Editing a nanobody against a DUF2007 domain-containing protein

A phenylalanine on a helix, flanked by small side chains, was the most distinctive residue of the site on the target, a DUF2007 domain-containing protein from Alphaproteobacteria. Nothing was tested at the bench: all structures and changes in binding were model predictions.

Target sequence: MLTIIATTNPVTLSFAEAVLKSEGIESFIMDQHQSLVDGSIGIIPRRICVLNEDYEEAVAALEAAELGHEIYRD

Starting nanobody: QVQLQESGGGLVQAGGSLRLSCATSTHISSLYYVAWFRQAPGKEREFVAVLSIKRDRTDYANSVKNRFTISRDNAKNTVYLQMNSLKPEDTAVYYCAASTGPYSLAYLGGLANWGQGTQVTVSS

Predicted starting complex, target first:
């Protein structure tokens, strides 16, 4: 799997996920923190991942949704 | 580039229904996505629903799934949000937004074309 979005913005996260689902692209939210005792949870990016074979199609969909600047570059 | 105008907001009792309209200044078939967002006073804007124009497919925020339906009428250049089983927590200004392509001056996470909003108030 490849990370396609890493963001602290919940609106960006939810919209990007919805764009991928509206294209029929399977996506996975990587929940980095399931504990509520970590006071730093709000500053750690949440990630959307896609299958390697779907990455190019997922990039195209996010770019068409004007989310190209949000695409993870590592 | 594309002008969007929301209408259909108002005051409704809990359990009631409203249909919002988003009129576009261009043919819907030239758009890539149309989406609804909402913002309650003192809260951040949140995603509600999206329509992929090319795929004619939809997705929804979990909080509105099975209660809200996004749809379109190409002849009227209008996208709708049918809101059923309304709750007080659905009270917000509702905005439609559209994508016309990959280029954006995206201060709000990608969509460059937004309406002015329509108020929905759900009383208990």
């Amino acid at each position: 799997m490849l990370t396609i979005i890493a963001t602290t913005n919940p609106v960006t996260l939810s919209f990007a996920e919805a764009v991928l689902k509206s294209e029929g692209i399977e996506s996975f939210i990587m929940d980095q923190h399931q504990s509520l005792v970590d006071g730093s949870i709000g500053i750690i990016p949440r990630r959307i991942c896609v299958l390697n074979e779907d990455y190019e199609e997922a990039v195209a969909a996010l770019e068409a949704a004007e989310l190209g600047h949000e695409i993870y570059r590592d | 580039q594309v002008q969007l105008q929301e209408s259909g907001g108002g005051l409704v009792q809990a359990g009631g229904s409203l249909r919002l309209s988003c009129a576009t200044s261009t043919h819907i078939s030239s758009l890539y996505y149309v989406a609804w967002f909402r913002q309650a006073p003192g809260k951040e804007r949140e995603f509600v629903a999206v329509l992929s124009i090319k795929r004619d497919r939809t997705d929804y925020a979990n909080s509105v799934k099975n209660r809200f339906t996004i749809s379109r009428d190409n002849a009227k250049n209008t996208v709708y949000l049918q809101m059923n089983s309304l709750k007080p927590e659905d009270t917000a200004v509702y905005y439609c937004a559209a994508s016309t392509g990959p280029y954006s001056l995206a201060y709000l996470g990608g969509l460059a074309n937004w309406g002015q909003g329509t108020q929905v108030t759900v009383s208990s």

Numbering ran sequentially along each chain, without an antibody scheme. At the start, binder Phe37, Phe47, Val50 and Leu111 surrounded target Phe15. Binder Tyr33, Ser52 and Arg55 made polar contacts with target Glu23, while binder Ser99, Ser104 and the Ala112 backbone hydrogen-bonded to target Glu66. At each step, a script edited the best nanobody so far, called the working design, and the variant was compared with it.

Step 1. Ala106Gly removed a CDR3 methyl group at a position that grazed target Glu66. Predicted affinity was higher, and the edit was kept. Gly106 had no stable target contact, and binder Lys65 no longer lay near the like-charged target Lys21. A more flexible loop may have allowed an adjustment that eased this repulsion.

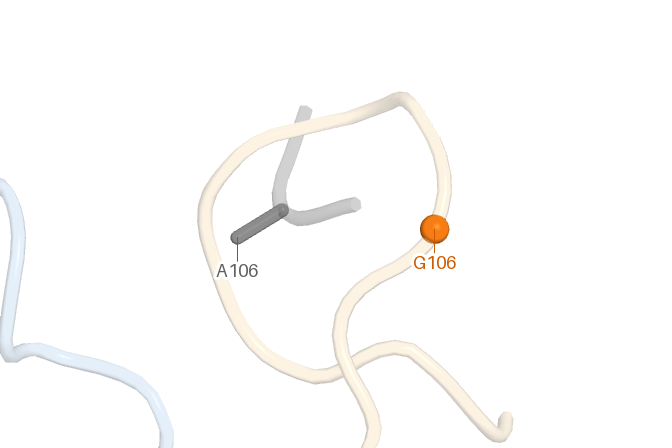
Ala106Gly, with the old binder laid onto the new pose, the old side chain gray and the new orange; target residues, blue in other close-ups, were too distant to draw. The close-ups each come from a single predicted structure, whose polar contacts are dashed; the discussion ignores those that don't recur across predictions.

Step 2. Val50Ala and Ser52Asp altered CDR2, where Val50 rested on target Phe15 and Ala18, and Ser52 touched target Ser22 and hydrogen-bonded to Glu23. The pair gave much lower predicted affinity and was dropped. No reliable pose emerged. Lost nonpolar packing, a carboxylate placed beside target Glu23, or both could have been responsible.

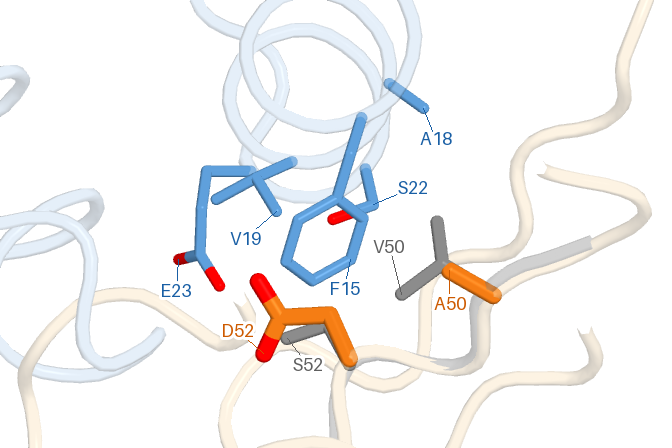
Val50Ala and Ser52Asp laid onto the earlier pose, with target Phe15, Ala18, Ser22 and Glu23.

Step 3. Thr100Ala and Leu105Asp replaced CDR3 residues that each brushed target Glu66. With higher predicted affinity, this variant became the working design. Ala100 kept its marginal contact, and Asp105 had no persistent one. The contacts did not explain the gain, and neither edit was tried alone.

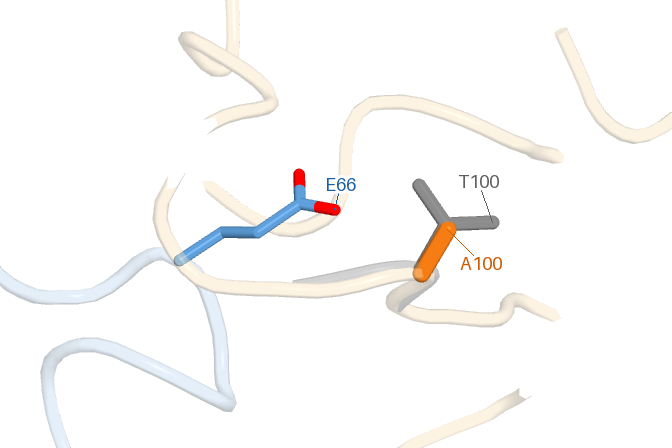
Thr100Ala beside target Glu66.

Step 4. Ser99Gly changed a CDR3 residue that lay against target Ala65 and Glu66 and hydrogen-bonded to Glu66 and the Ala64 backbone. Predicted affinity was far lower, so serine stayed. Gly99 only skimmed the target. Binder Ala35 met target Phe15 while binder Leu111 left it, and the binder's Ala100 backbone bonded to target Glu66. These new contacts apparently could not replace a hydroxyl that tied the loop to the target.

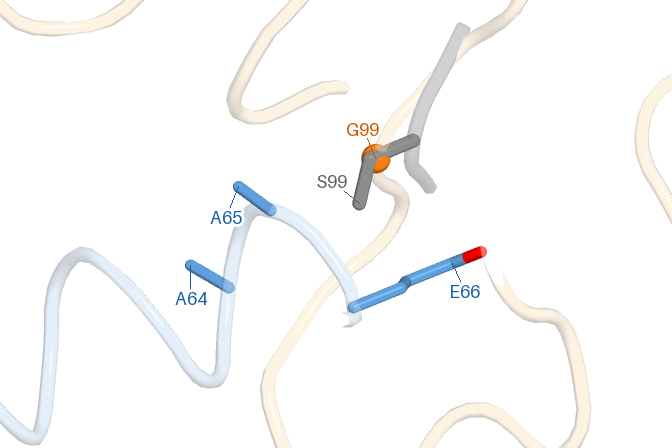
Ser99Gly with target Ala64, Ala65 and Glu66.

Step 5. Arg57Leu replaced a CDR2 arginine resting on target Ser22. Predicted affinity was about the same, and the edit was not adopted. Leucine leaned on the same serine, suggesting that this contact needed no positive charge.

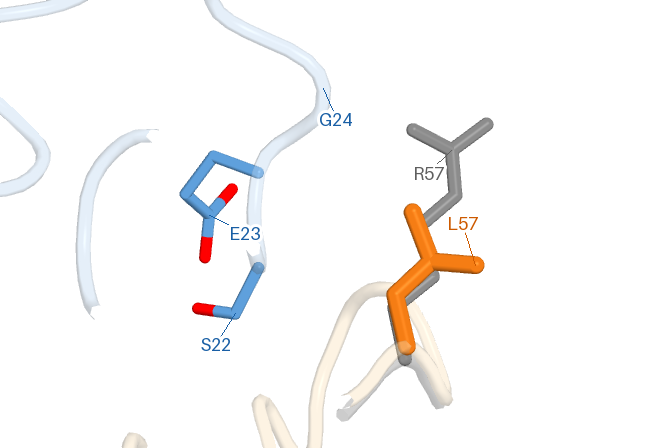
Arg57Leu with target Ser22, Glu23 and Gly24.

Step 6. Gly106Leu and Gly109Phe added side chains to CDR3, where Gly106 had no regular target partner and Gly109 grazed target His69. The variant had much lower predicted affinity and was discarded. Leu106 brushed target Glu66 and Phe109 met target Val11, but the pose shifted. Binder Ser99 lost its hydrogen bond to target Glu66, and binder Leu111 left target Phe15. Either glycine may have permitted a loop shape that bulkier residues disfavored.

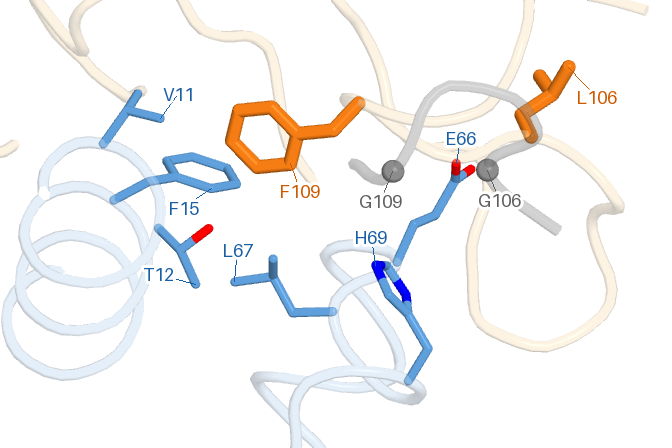
Gly109Phe and Gly106Leu with target Val11, Phe15, Glu66 and His69.

Step 7. Tyr33Leu in CDR1 was paired with Arg55Ser in CDR2. Tyr33 covered target Val19, Glu23, Ala64 and Ala65 and hydrogen-bonded to Glu23, while Arg55 formed salt bridges with target Glu23 and Glu57. Predicted affinity came out far lower, and neither edit was kept. The binder could not be placed with confidence, plausibly because it had lost a broad ring and a complementary charge together.

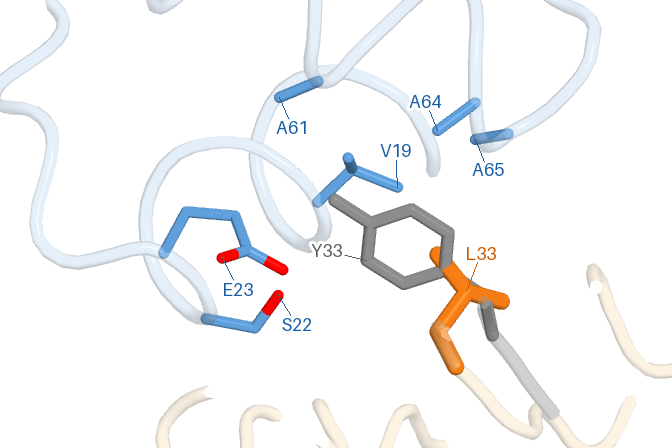
Tyr33Leu with target Val19, Glu23, Ala64 and Ala65.

Step 8. Ser104Thr and Asn113Leu changed CDR3 residues that, in the working design, only lightly touched target Glu66. Much lower predicted affinity ruled the pair out. Neither new residue held a target contact, but losing such faint contacts did not explain so large a drop.

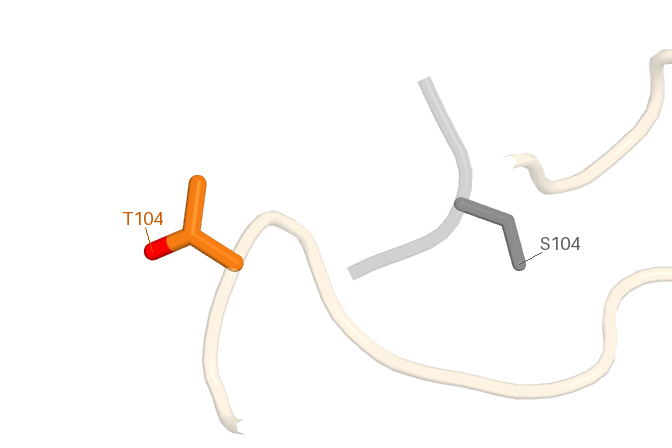
Ser104Thr, with the old binder laid onto the new pose and no target residue near enough to draw.

Step 9. Tyr33Gly removed the ring lying over target Val19, Glu23, Ala64 and Ala65, and Pro102Leu replaced a CDR3 proline resting on target Glu63 and Ala64. Predicted affinity was far lower, and the working design stood. The binder took a different pose, with Gly33 grazing target Phe28 and Leu102 lacking a steady partner. The original pose probably relied on the ring's packing, the proline's rigidity, or both.

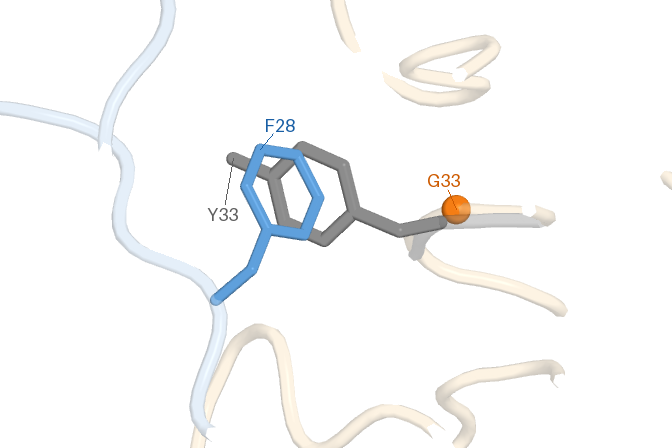
Tyr33Gly near target Phe28, with the old binder laid onto the new pose.

Step 10. Ser52Thr added a methyl group to the CDR2 serine that touched target Ser22 and hydrogen-bonded to Glu23. This edit made predicted affinity much lower and was rejected. In a shifted pose, Thr52 bonded to target Glu26 and lay against Glu26, Phe28 and Leu51. Binder Arg57 and Asp59 left target Ser22 and Ala18, respectively, and binder Ser99 lost its bond to target Glu66. The serine's niche seemed too tight for a branched side chain.

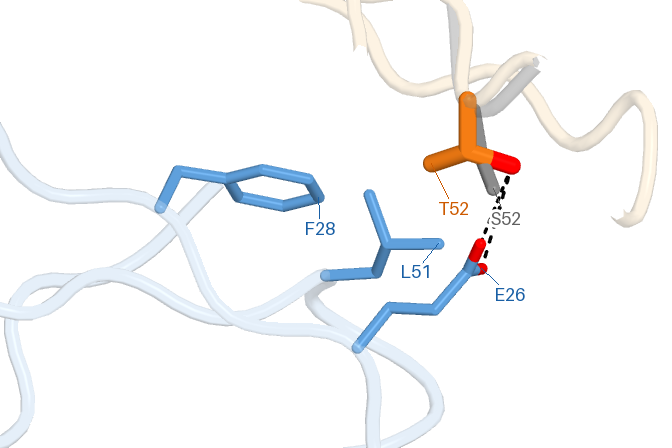
Ser52Thr with target Glu26, Phe28 and Leu51, the old binder laid onto the new pose.

Step 11. Asn113Lys put a positive charge at a CDR3 position that skimmed target Glu66. Predicted affinity was lower, so asparagine remained. Lysine formed no lasting target contact despite the nearby acid, and binder Leu108 replaced Leu111 against target Phe15. The cost may have come from rearranging the loop.

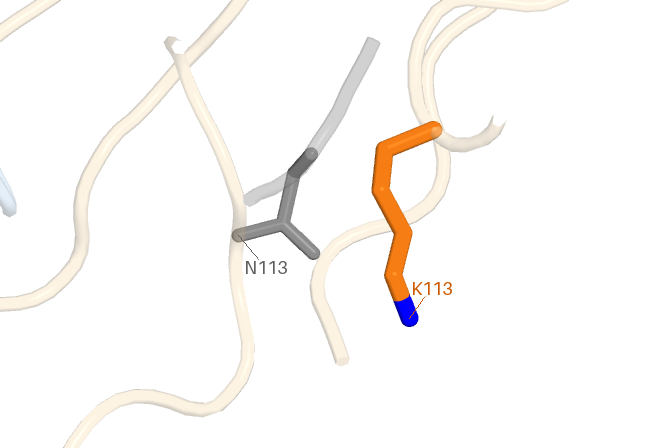
Asn113Lys, with the old binder laid onto the new pose and no target residue within drawing range.

Step 12. Ser104Arg lengthened a CDR3 side chain that brushed target Glu66. Predicted affinity was essentially unchanged, and serine was retained. Arg104 lay against that glutamate without a salt bridge, while binder Lys65 again approached target Lys21. The added packing and renewed repulsion may have offset each other.

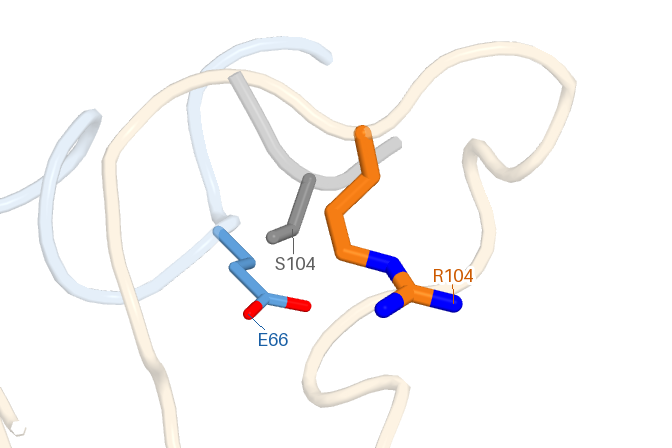
Ser104Arg beside target Glu66.

Step 13. Tyr33Phe removed the hydroxyl that bonded to target Glu23, and Gly106Tyr added a ring at a CDR3 position without stable target contact. The result was lower predicted affinity, and both edits were set aside. Phe33 preserved the packing on target Val19, Glu23, Ala64 and Ala65, while Tyr106 found no consistent partner. Either the missing hydrogen bond or reduced loop freedom could have accounted for the decline.

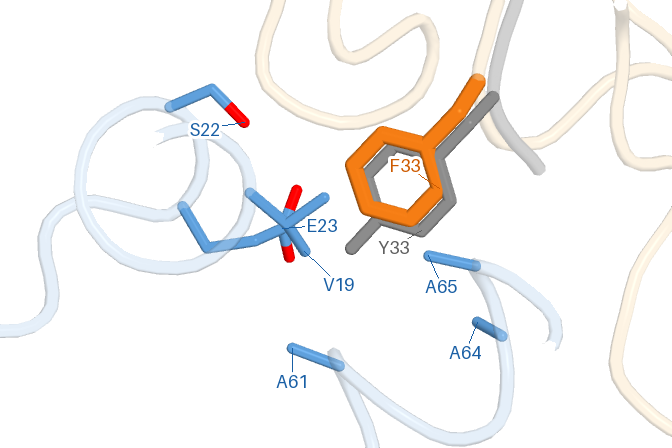
Tyr33Phe with target Val19, Glu23, Ala64 and Ala65.

Step 14. Ser52Thr was combined with Ser104Pro; the first serine contacted target Ser22 and Glu23, and the second grazed target Glu66. Predicted affinity was far lower, and the variant was dropped. In a different pose, Thr52 again engaged target Glu26, Phe28 and Leu51, and Pro104 just reached target Ile29. Given step 10, threonine alone probably sufficed to cause the loss.

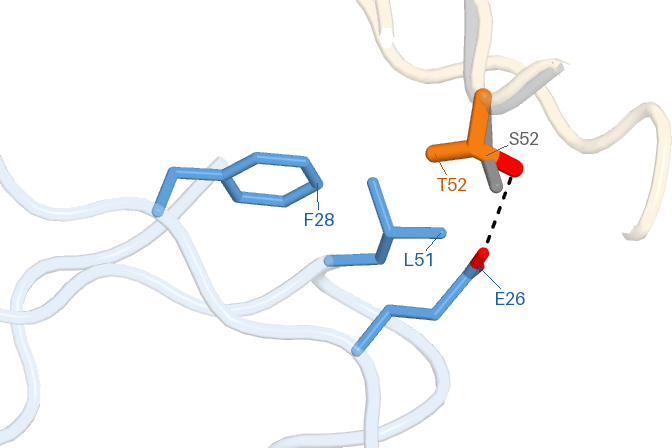
Ser52Thr near target Glu26, Phe28 and Leu51, with the old binder overlaid on the new pose.

Step 15. Thr58Ile changed a CDR2 residue in faint contact with target Ser22, and Ala112Arg changed a CDR3 residue whose backbone hydrogen-bonded to target Glu66. Together they gave lower predicted affinity and were not kept. Ile58 had no steady contact, while Arg112 retained the backbone bond and added packing against the glutamate. These contacts offered no clear reason for the loss.

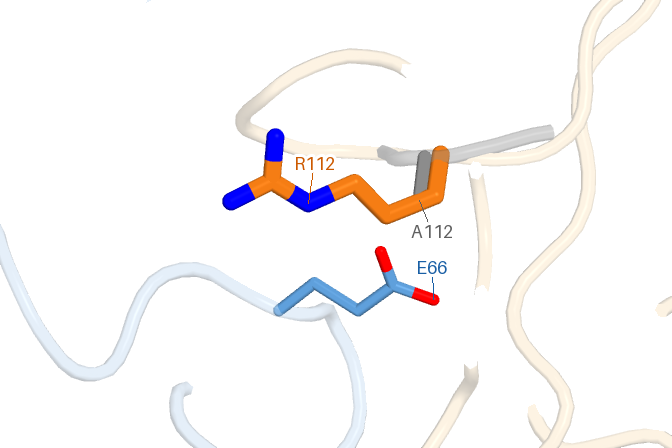
Ala112Arg beside target Glu66.

Step 16. Asn113Leu, now on its own, replaced the asparagine that lightly touched target Glu66. Predicted affinity was lower, leaving the working design as it was. Like lysine, leucine made no stable target contact, so asparagine may have helped shape CDR3. The larger drop in step 8 suggested that Ser104Thr had added a cost there.

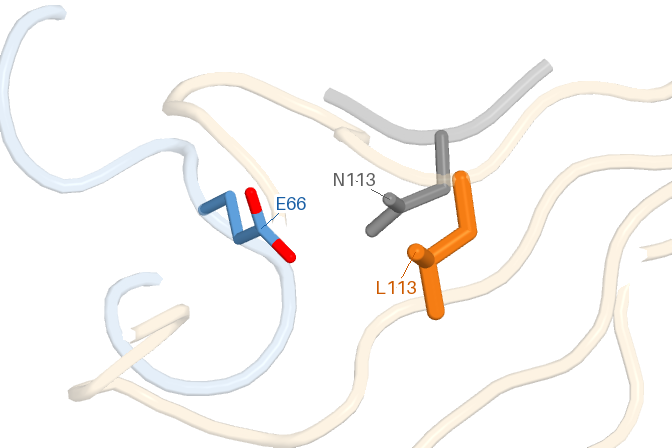
Asn113Leu with target Glu66.

Step 17. Tyr32Phe took the hydroxyl from a CDR1 ring lying on target Ala64. Predicted affinity hardly moved, and tyrosine stayed. Phe32 made the same contact, which implied that the hydroxyl contributed little.

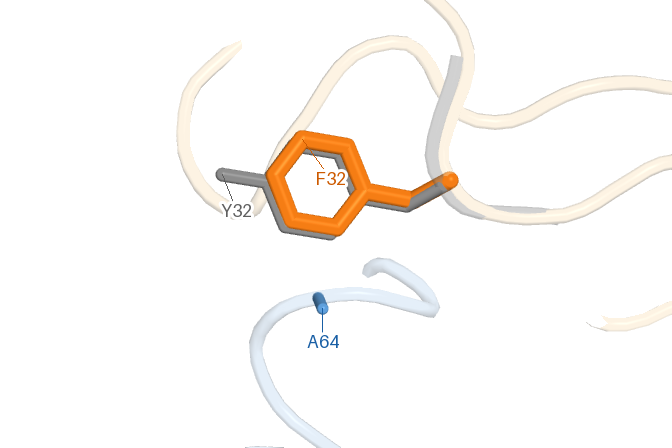
Tyr32Phe beside target Ala64.

Step 18. Tyr33Phe, which removed the hydroxyl bonded to target Glu23, was paired with Lys54Arg at a CDR2 position lacking stable target contact. Predicted affinity was higher, and both edits were carried forward. Phe33 still covered target Val19, Glu23, Ala64 and Ala65, and Arg54 formed a salt bridge with target Glu23. A charged partner for that carboxylate may have more than replaced the hydroxyl, although neither edit was isolated.

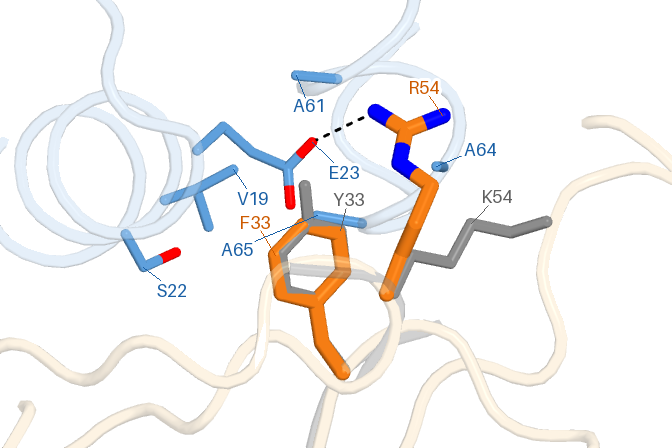
Tyr33Phe and Lys54Arg with target Val19, Glu23, Ala64 and Ala65.

The best design overall carried Tyr33Phe, Lys54Arg, Thr100Ala, Leu105Asp and Ala106Gly. Its predicted affinity was much higher than that of the starting nanobody, and its interface was modelled with confidence.

Final nanobody: QVQLQESGGGLVQAGGSLRLSCATSTHISSLYFVAWFRQAPGKEREFVAVLSIRRDRTDYANSVKNRFTISRDNAKNTVYLQMNSLKPEDTAVYYCAASAGPYSDGYLGGLANWGQGTQVTVSS

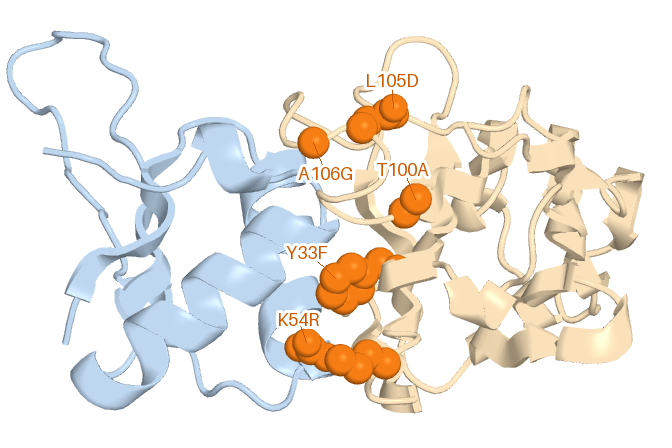
The whole final complex, with the target pale blue, the binder pale orange and side chains that differed from the start as orange spheres.

The predictions favored a binder that covered the target's nonpolar helical surface and supplied partners for the glutamates beside it. Binder Phe37, Phe47, Val50 and Leu111 provided hydrophobic cover for target Phe15, though none was edited alone. At binder position 33, an aromatic ring spanned target Val19, Ala64 and Ala65, and its hydroxyl was dispensable alongside Arg54. Binder Arg54 and Arg55 complemented target Glu23, with Arg55 also reaching target Glu57. The clearest single-edit evidence favored small hydrogen-bonding serines at binder positions 52 and 99, facing target Glu23 and Glu66, respectively.

The predictions also favored glycine at binder position 106 and asparagine at 113, and tolerated Tyr32Phe, Arg57Leu and Ser104Arg. They disfavored branching at binder position 52 and removal of the Ser99 side chain. On the weaker evidence of paired edits, they also argued against an acid at binder position 52, a nonaromatic residue at 33, and bulk in place of the CDR3 glycines at 106 and 109.